Fitting a nanobody to the surface of ClpS

How does a protein grip a surface where exposed tyrosines and an isoleucine lie among lysines, arginines and a glutamate? It has to cover the nonpolar groups while leaving the charges either paired or in water. This is the problem posed by a site of helices and loops on ClpS, the ATP-dependent Clp protease adaptor, here from Bacteroidota. All structures and binding outcomes below are computed predictions, not measurements.

The target sequence is: MDSNYTSRPQKISSEDTDNQRQASLVLHNDDTNTFDYVMETLVEVCNHSLTQAEQCATITHYKGKCEVRSGPYYEMKELRYQLISRGLKASVDH

The starting nanobody is: QVQLQESGGGLVQAGGSLRLSCAGSGRSISNSNVAWFRQAPGKEREFVSSIRVGDGATVYRDSVKGRFTIARDNAANAVYLQMNSLKPEDTAVYYCAALNIVDRRQYWGQGTQVTVSS

Backbone model:
């Protein structure tokens, strides 16, 4: 998979340390969204290829959850909000 | 087709309160997940809060948690955002968006301006 990770240098300060901490964005299975909708949302929000989105949707369906992105905690929180606003269930793990 | 109209914006001093309304017409929004977003000039649109259909679960952006409350009123076909303890950084155009769980489309209102003066 090509990385769609976006890294933006920010000023280094003690206040930014928690937001620079690596985190995982995790999609959780739900019974209300179709497979195609989950795939399309992952492409749009997480910058997945169609193949990666299909794999993550499949893993989420059969194993209950799947890491769909990783990166700085601040960025993962913003992506979580986007997934939630589109009706998906998501969390950010550290 | 759902049409959404935001209202309740305006100018308020820091520390004040406003209540925004997101009213649906044409169709009920009782079967829609509803979210509020905001966009300040020169900034990307950002999530503020959401309320899920069914269990009514709410989510808040960290910066507004404890100050803003989202609530659904199905009888009025509306969702409200109560904004307390407003700060100048809350200044933005506020948009509501509804995700209808049947057709899976996200519908947007035109926005309402909130301006918080110091």
């Amino acid at each position: 998979m090509d990385s769609n990770y976006t890294s933006r240098p920010q000023k280094i300060s003690s206040e930014d340390t928690d937001n620079q901490r690596q985190a995982s964005l995790v999609l959780h299975n739900d019974d209300t969204n179709t497979f195609d909708y989950v795939m399309e949302t992952l492409v749009e929000v997480c910058n997945h290829s169609l193949t990666q989105a299909e794999q993550c949707a499949t893993i989420t369906h059969y194993k209950g959850k799947c890491e769909v992105r990783s990166g700085p905690y601040y960025e993962m929180k913003e992506l979580r909000y986007q997934l939630i606003s589109r009706g998906l269930k998501a969390s950010v793990d550290h | 087709q759902v049409q959404l109209q935001e209202s309740g914006g305006g100018l308020v001093q820091a520390g004040g309160s406003l209540r925004l309304s997101c009213a649906g017409s044409g169709r009920s929004i009782s079967n829609s997940n509803v979210a509020w977003f905001r966009q300040a000039p020169g900034k990307e649109r950002e999530f503020v809060s959401s309320i899920r259909v069914g269990d009514g679960a709410t989510v808040y952006r960290d910066s507004v948690k404890g100050r803003f409350t989202i609530a659904r009123d199905n009888a009025a076909n509306a969702v409200y955002l109560q904004m307390n303890s407003l700060k100048p950084e809350d200044t933005a155009v506020y948009y509501c968006a509804a995700l209808n769980i049947v057709d899976r489309r996200q519908y947007w209102g035109q926005g309402t301006q909130v301006t918080v003066s110091s």

Numbering runs sequentially along each chain, with no antibody scheme. Each variant is made from the template, meaning the best design so far.

At the start, the binder's framework residues F37 and F47, with V59 of its CDR2 loop, cover target Y81, I84 and S85. Binder R61 and D62 form salt bridges with target E78 and K77, respectively. From CDR3, L99 rests against target R86, Q106 hydrogen-bonds to the backbone of target S85, and R104 reaches target T32, N33 and Y37.

A57E puts an acid in CDR2, replacing an alanine with no steady target contact. How does this variant stack up against the starting design? It is predicted to come out ahead, and becomes the template. The glutamate finds no steady partner either, so contacts do not explain the gain, though longer-range attraction to target K89 might.

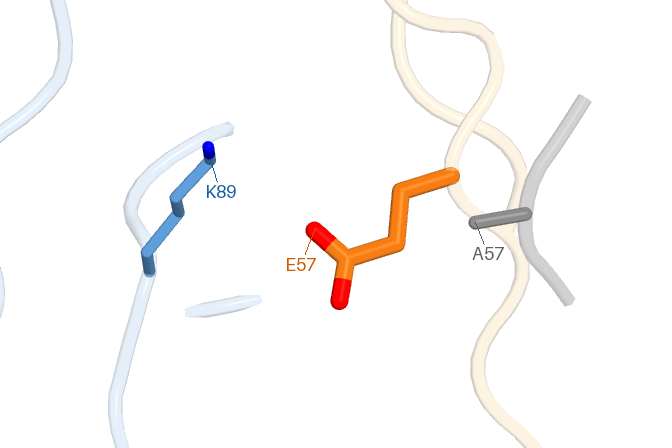
A57E near target K89, with the old side chain gray, the new one orange and the target's residues blue. In every panel, a dashed line is a polar contact in that particular model; some don't hold up in repeat predictions, and the text doesn't count them.

G56N adds a small amide at the neighboring CDR2 glycine, which has no lasting contact with ClpS. Is this variant a weaker or stronger partner? Apparently neither, by prediction, so the template stays. The asparagine also leaves the target alone.

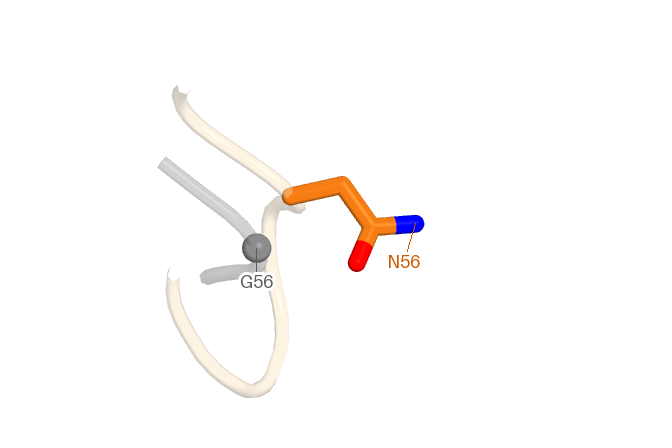
G56N, with no target residue close enough to be drawn.

R52Y replaces a CDR2 arginine that lies against target K89, despite their like charges. If built, would this variant beat the template? Probably not; it is predicted to fall far short. No reliable binding arrangement emerges, which suggests that the arginine supplies something worth more than any repulsion it suffers.

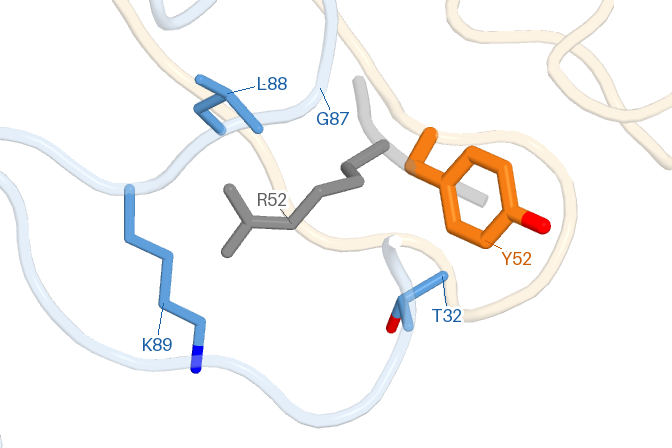
R52Y laid onto the template's pose, with target T32, G87, L88 and K89.

R52W offers target K89 a larger aromatic ring in place of the same arginine. Does this substitution tend to improve or spoil binding? In the prediction it spoils it badly, leaving the nanobody's placement uncertain. Perhaps a rigid ring cannot follow the path of the long, flexible arginine.

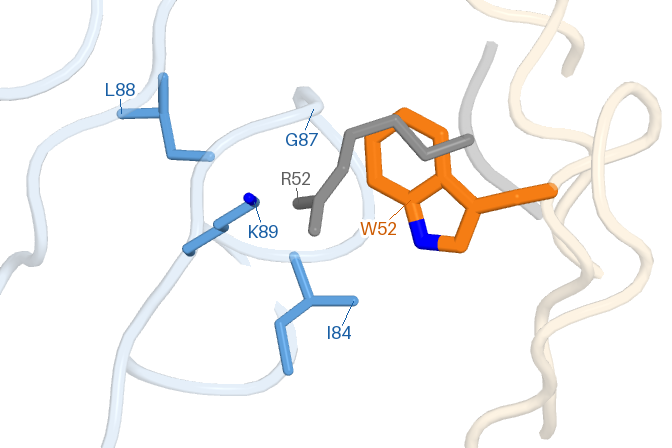
R52W beside target I84, G87, L88 and K89.

G54S, E57R and T58E alter CDR2 residues without steady contacts, while R104G removes the CDR3 side chain resting on target Y37. Better binder, worse binder, or equivalent? Far worse, as modelled, with no dependable complex. Uncovering target Y37 and reversing the charge at binder position 57 are both plausible causes, but this variant cannot separate them.

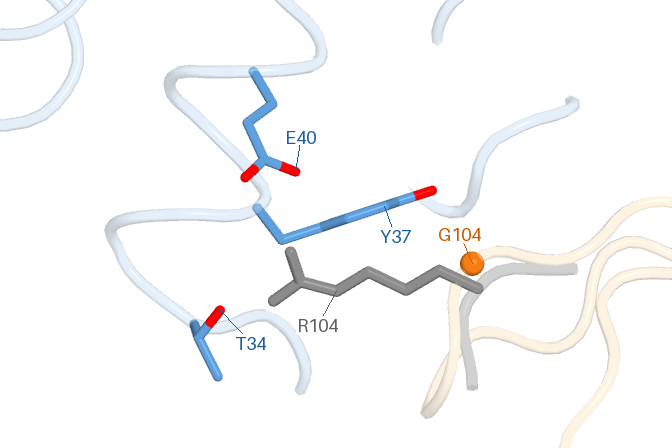
R104G laid onto the template's pose, with target T34, Y37 and E40.

S50G, D55E, E57Y and V59R all fall in CDR2, where S50 grazes target I84, V59 sits against it, and the other two have no regular partner. Do they leave binding unchanged? No, predicted binding drops steeply, and the new contacts cannot be trusted. A charged arginine may suit target I84 poorly, and losing binder E57 may add to the cost.

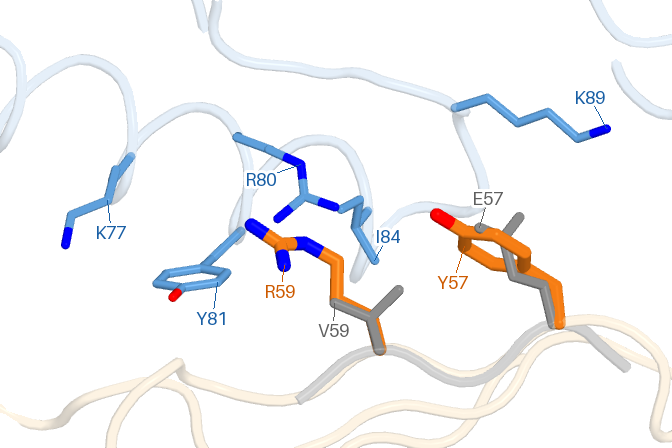
V59R and E57Y laid onto the template's pose, with target K77, R80, Y81, I84 and K89.

V53G strips the side chain from a CDR2 valine that makes no steady contact. Where does this variant stand against the template? Ahead of it, by prediction, so the substitution is carried forward. The glycine gains no contact itself, but binder R52 now hydrogen-bonds to the backbone of target G87, and binder Q106 to that of target S85. Glycine's backbone freedom may let the loop settle more comfortably.

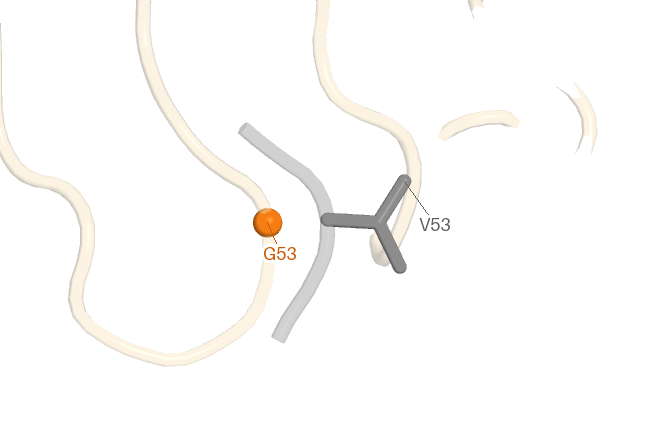
V53G, with no target residue within drawing distance.

R52I puts a branched hydrocarbon in place of the arginine that now touches both G87 and K89 of the target. Does that make a weaker or stronger partner? Much weaker, it appears from the prediction, which finds no convincing placement. An isoleucine side chain cannot donate a hydrogen bond, but the aromatic replacements lost to a template without that bond, so arginine's reach or shape probably matters too.

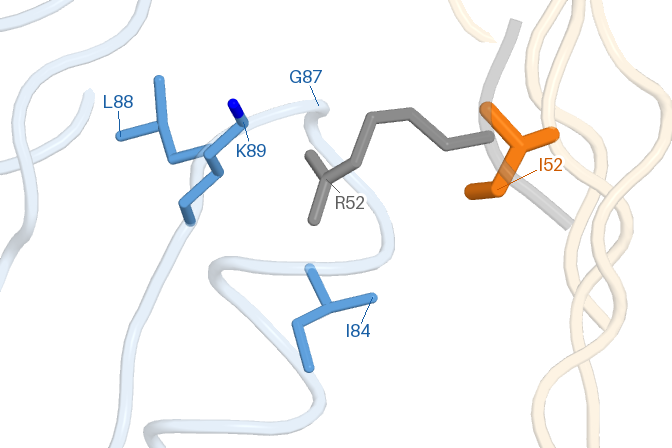
R52I beside target I84, G87, L88 and K89.

G56N returns, now in the loop containing G53, where G56 still has no target partner. Would this variant outdo the template if it were made? Probably not; they are expected to be even, and the template is kept. The asparagine makes no steady contact, and binder R52 loses its bond to target G87, a hint that this bond counts for little.

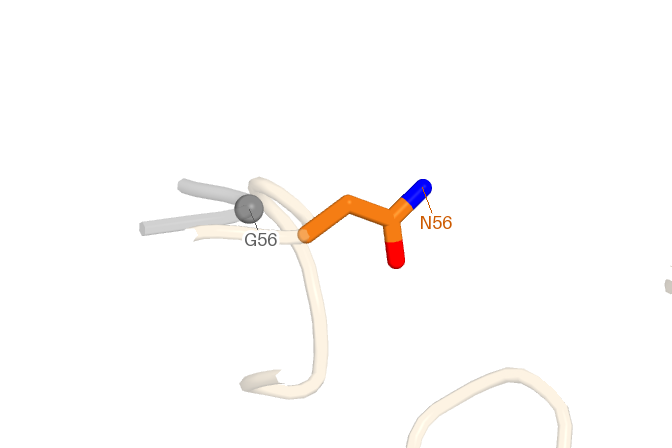
G56N in the G53 background, with no target residue near enough to show.

D55N, V59P, L99F and R104K span two loops. Binder D55 has no steady contact, V59 covers target Y81 and I84, L99 meets target R86, and R104 lies on target Y37 while hydrogen-bonding to target T34. Does the set improve or spoil binding? It is predicted to spoil it severely, with no well-defined complex. Three contacting side chains change together, so even the mild-looking lysine can be neither blamed nor cleared.

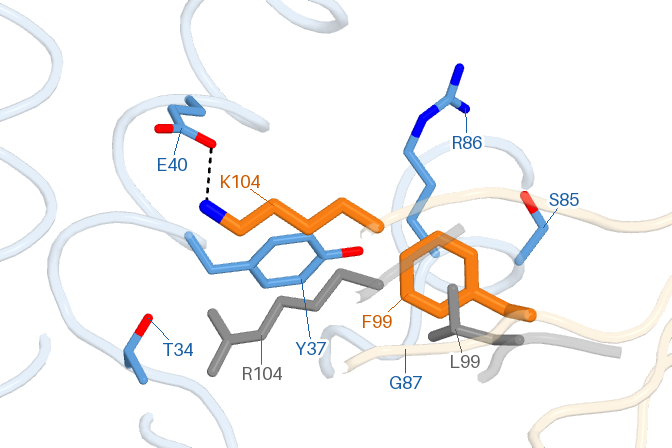
R104K and L99F with target T34, Y37, E40, S85, R86 and G87.

S50W enlarges the serine that brushes target I84. With it come R52Q, at the contact with target G87 and K89, V59Q, over target Y81 and I84, and R104W, at target T34 and Y37. Is the result better, worse or equivalent? Far worse, by computation, and without a credible binding geometry. Crowding by the tryptophans could contribute, though losing binder R52 may be enough.

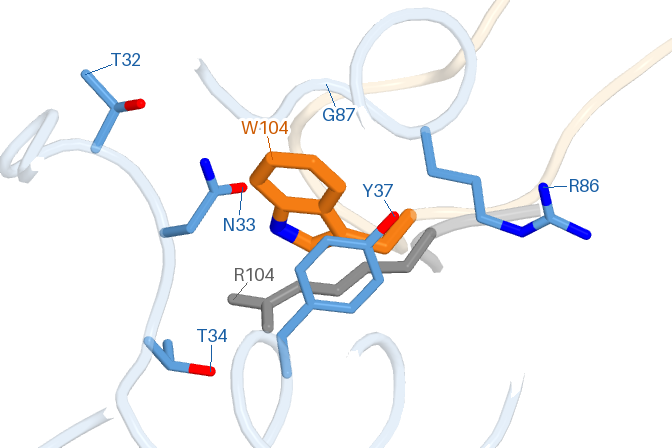
R104W laid onto the template's pose, with target T32, N33, T34, Y37, R86 and G87.

G56N and T58E in CDR2 join N100I and I101G in CDR3, all at positions without steady target contacts. Is binding left unchanged? No, predicted binding goes up, and all four enter the template. None of the new residues engages ClpS, and binder R52 and Q106 lose their hydrogen bonds to the target backbone, so contacts do not account for the gain. Loop shape or the added negative charge might, but no single substitution can take the credit.

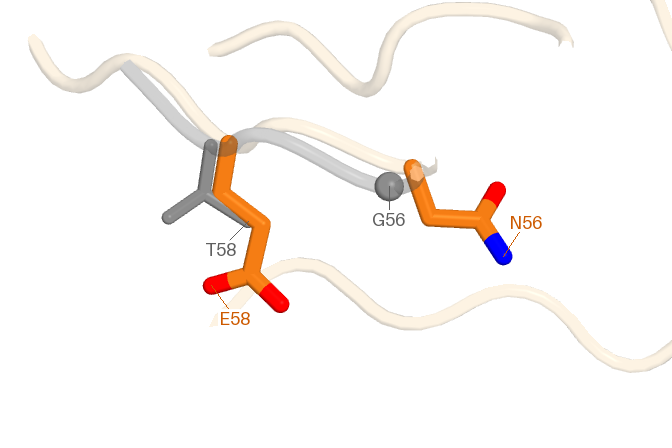
G56N and T58E, with no target residue close enough to appear.

N33H changes a CDR1 residue that skims target I84 and G87. It comes with S50I and Q106F, at light contacts with target I84 and S85 respectively, and R52Y, beside target K89. How does this variant compare with the template? It is predicted to land far behind.

Yet new contacts abound. Binder H33 hydrogen-bonds to target D30, I50 presses on target I84, Y52 bonds to the backbone of target L88, F106 covers target S85 through G87, and D55 pairs with target K89. Meanwhile, binder R61 loses its salt bridge to target E78, F47 leaves target S85, and L99 shifts from target R86 to G87. The new interactions seem to come at the expense of more valuable ones.

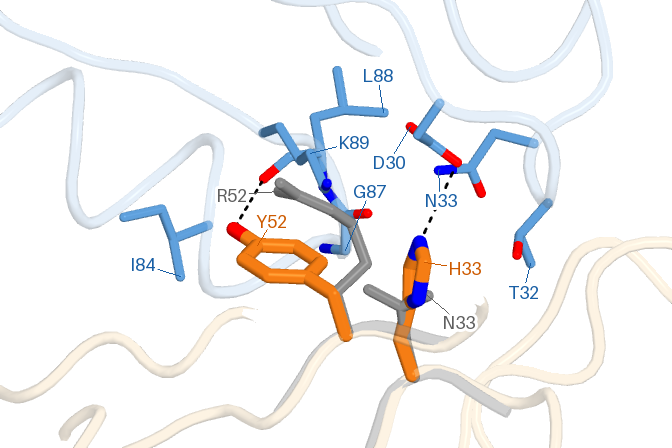
R52Y and N33H, with the old binder laid onto the new pose, near target D30, T32, G87, L88 and K89.

S50A, D55Y, V59I and L99F bring in nonpolar or aromatic side chains. Beforehand, S50 just reaches target I84, D55 has no partner, V59 lies over target Y81 and I84, and L99 leans on target R86. Is the variant a weaker or stronger partner? Much weaker, it appears, with no settled complex predicted. The larger residues at binder positions 59 and 99 may not fit, although neither is tested alone.

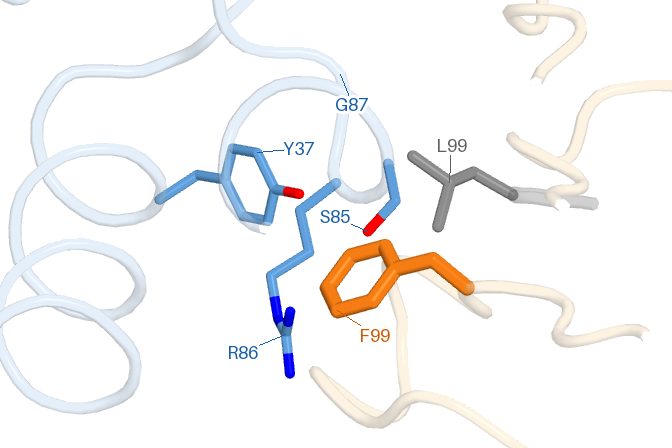
L99F with target Y37, S85, R86 and G87.

E57R, by itself this time, reverses the charge of a CDR2 residue that still has no steady contact. Would this variant beat the template? Probably not; its computed binding falls far short, and its position on ClpS is unresolved. With glutamate favored over alanine and arginine strongly disfavored, a reasonable inference is that this position senses positive charge on the target, perhaps from K89.

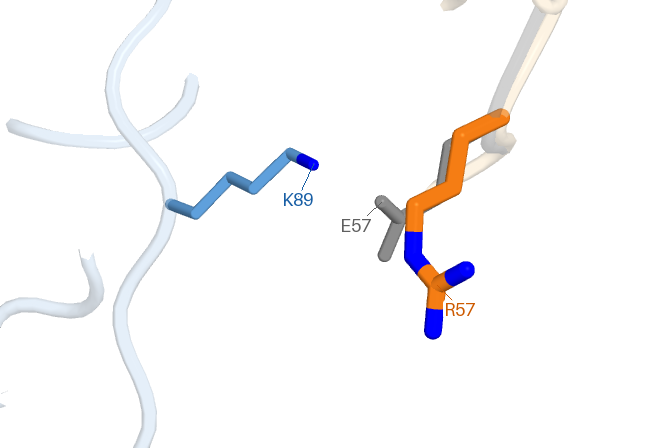
E57R laid onto the template's pose, near target K89.

R104V shortens the CDR3 arginine that hydrogen-bonds to target N33 and lies against target N33 and Y37. Does it tend to help or harm binding? It tends to harm it, according to the prediction. The valine touches target Y37 and E40 but gives up target N33, and binder V59 slips off target Y81. Binder R52 and Q106 gain hydrogen bonds, apparently too little to make up for arginine's length and polar tip.

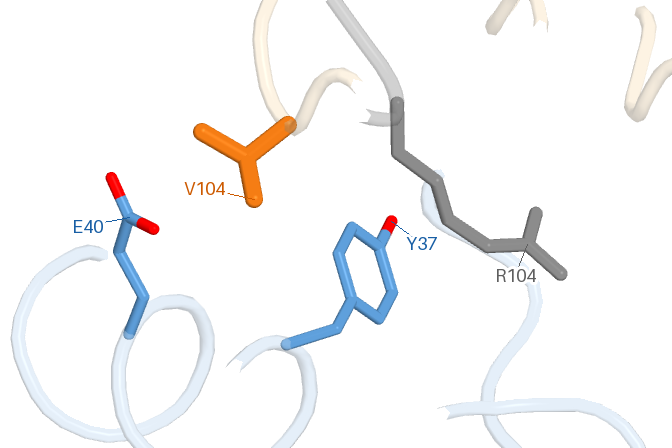
R104V, with the old binder laid onto the new pose, beside target Y37 and E40.

A35D places an acid at a CDR1 alanine in glancing contact with target S85. Better, worse or equivalent? Equivalent, as modelled, so it is not adopted. The aspartate sits against target S85 while binder F47 loses that contact, and the like charges of binder R52 and target K89 move apart. These changes may simply cancel.

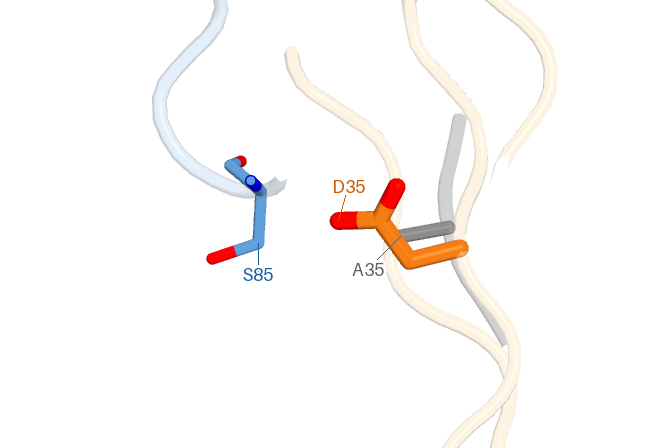
A35D beside target S85.

S50T and Q106M alter faint contacts with target I84 and S85, L99F enlarges the leucine against target R86, and E57K makes the unpartnered glutamate a base. Does binding stay the same? No, it is predicted to fall sharply, and no trustworthy arrangement remains. The lysine echoes the costly E57R, although the other substitutions may share the blame.

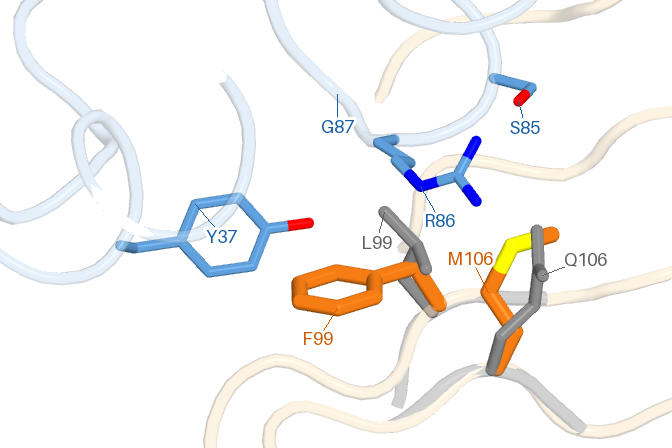
L99F and Q106M laid onto the template's pose, with target Y37, S85, R86 and G87.

The best design overall carries V53G, G56N, A57E, T58E, N100I and I101G. It is predicted to bind far better than the starting nanobody, with a confidently modelled interface.

Its sequence is: QVQLQESGGGLVQAGGSLRLSCAGSGRSISNSNVAWFRQAPGKEREFVSSIRGGDNEEVYRDSVKGRFTIARDNAANAVYLQMNSLKPEDTAVYYCAALIGVDRRQYWGQGTQVTVSS

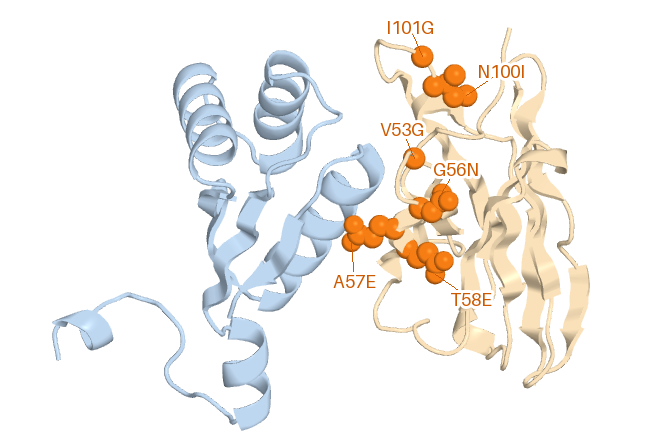
The whole final complex, with the target pale blue, the binder pale orange and the side chains that differ from the start as orange spheres.

What, then, does ClpS want from a binder? The predictions favor keeping aromatic F37 and F47 and compact, nonpolar V59 over target Y81, I84 and S85, flanked by the salt bridges from binder R61 and D62 to target E78 and K77, with binder L99 against target R86. These residues carry the modelled interface, though none is varied alone. The evidence is more direct for the binder's two long arginines, R52 alongside target K89 and R104 across target N33 and Y37.

Outside these contacts, the predictions favor an acid at binder position 57, glycine at 53, and the substitutions at 56, 58, 100 and 101 as a group. They argue against a positive charge at 57, an aromatic or branched replacement at 52, valine at 104, and changing several contacting residues at once. Every predicted gain here comes from keeping the side chains that touch ClpS and adjusting the loops around them.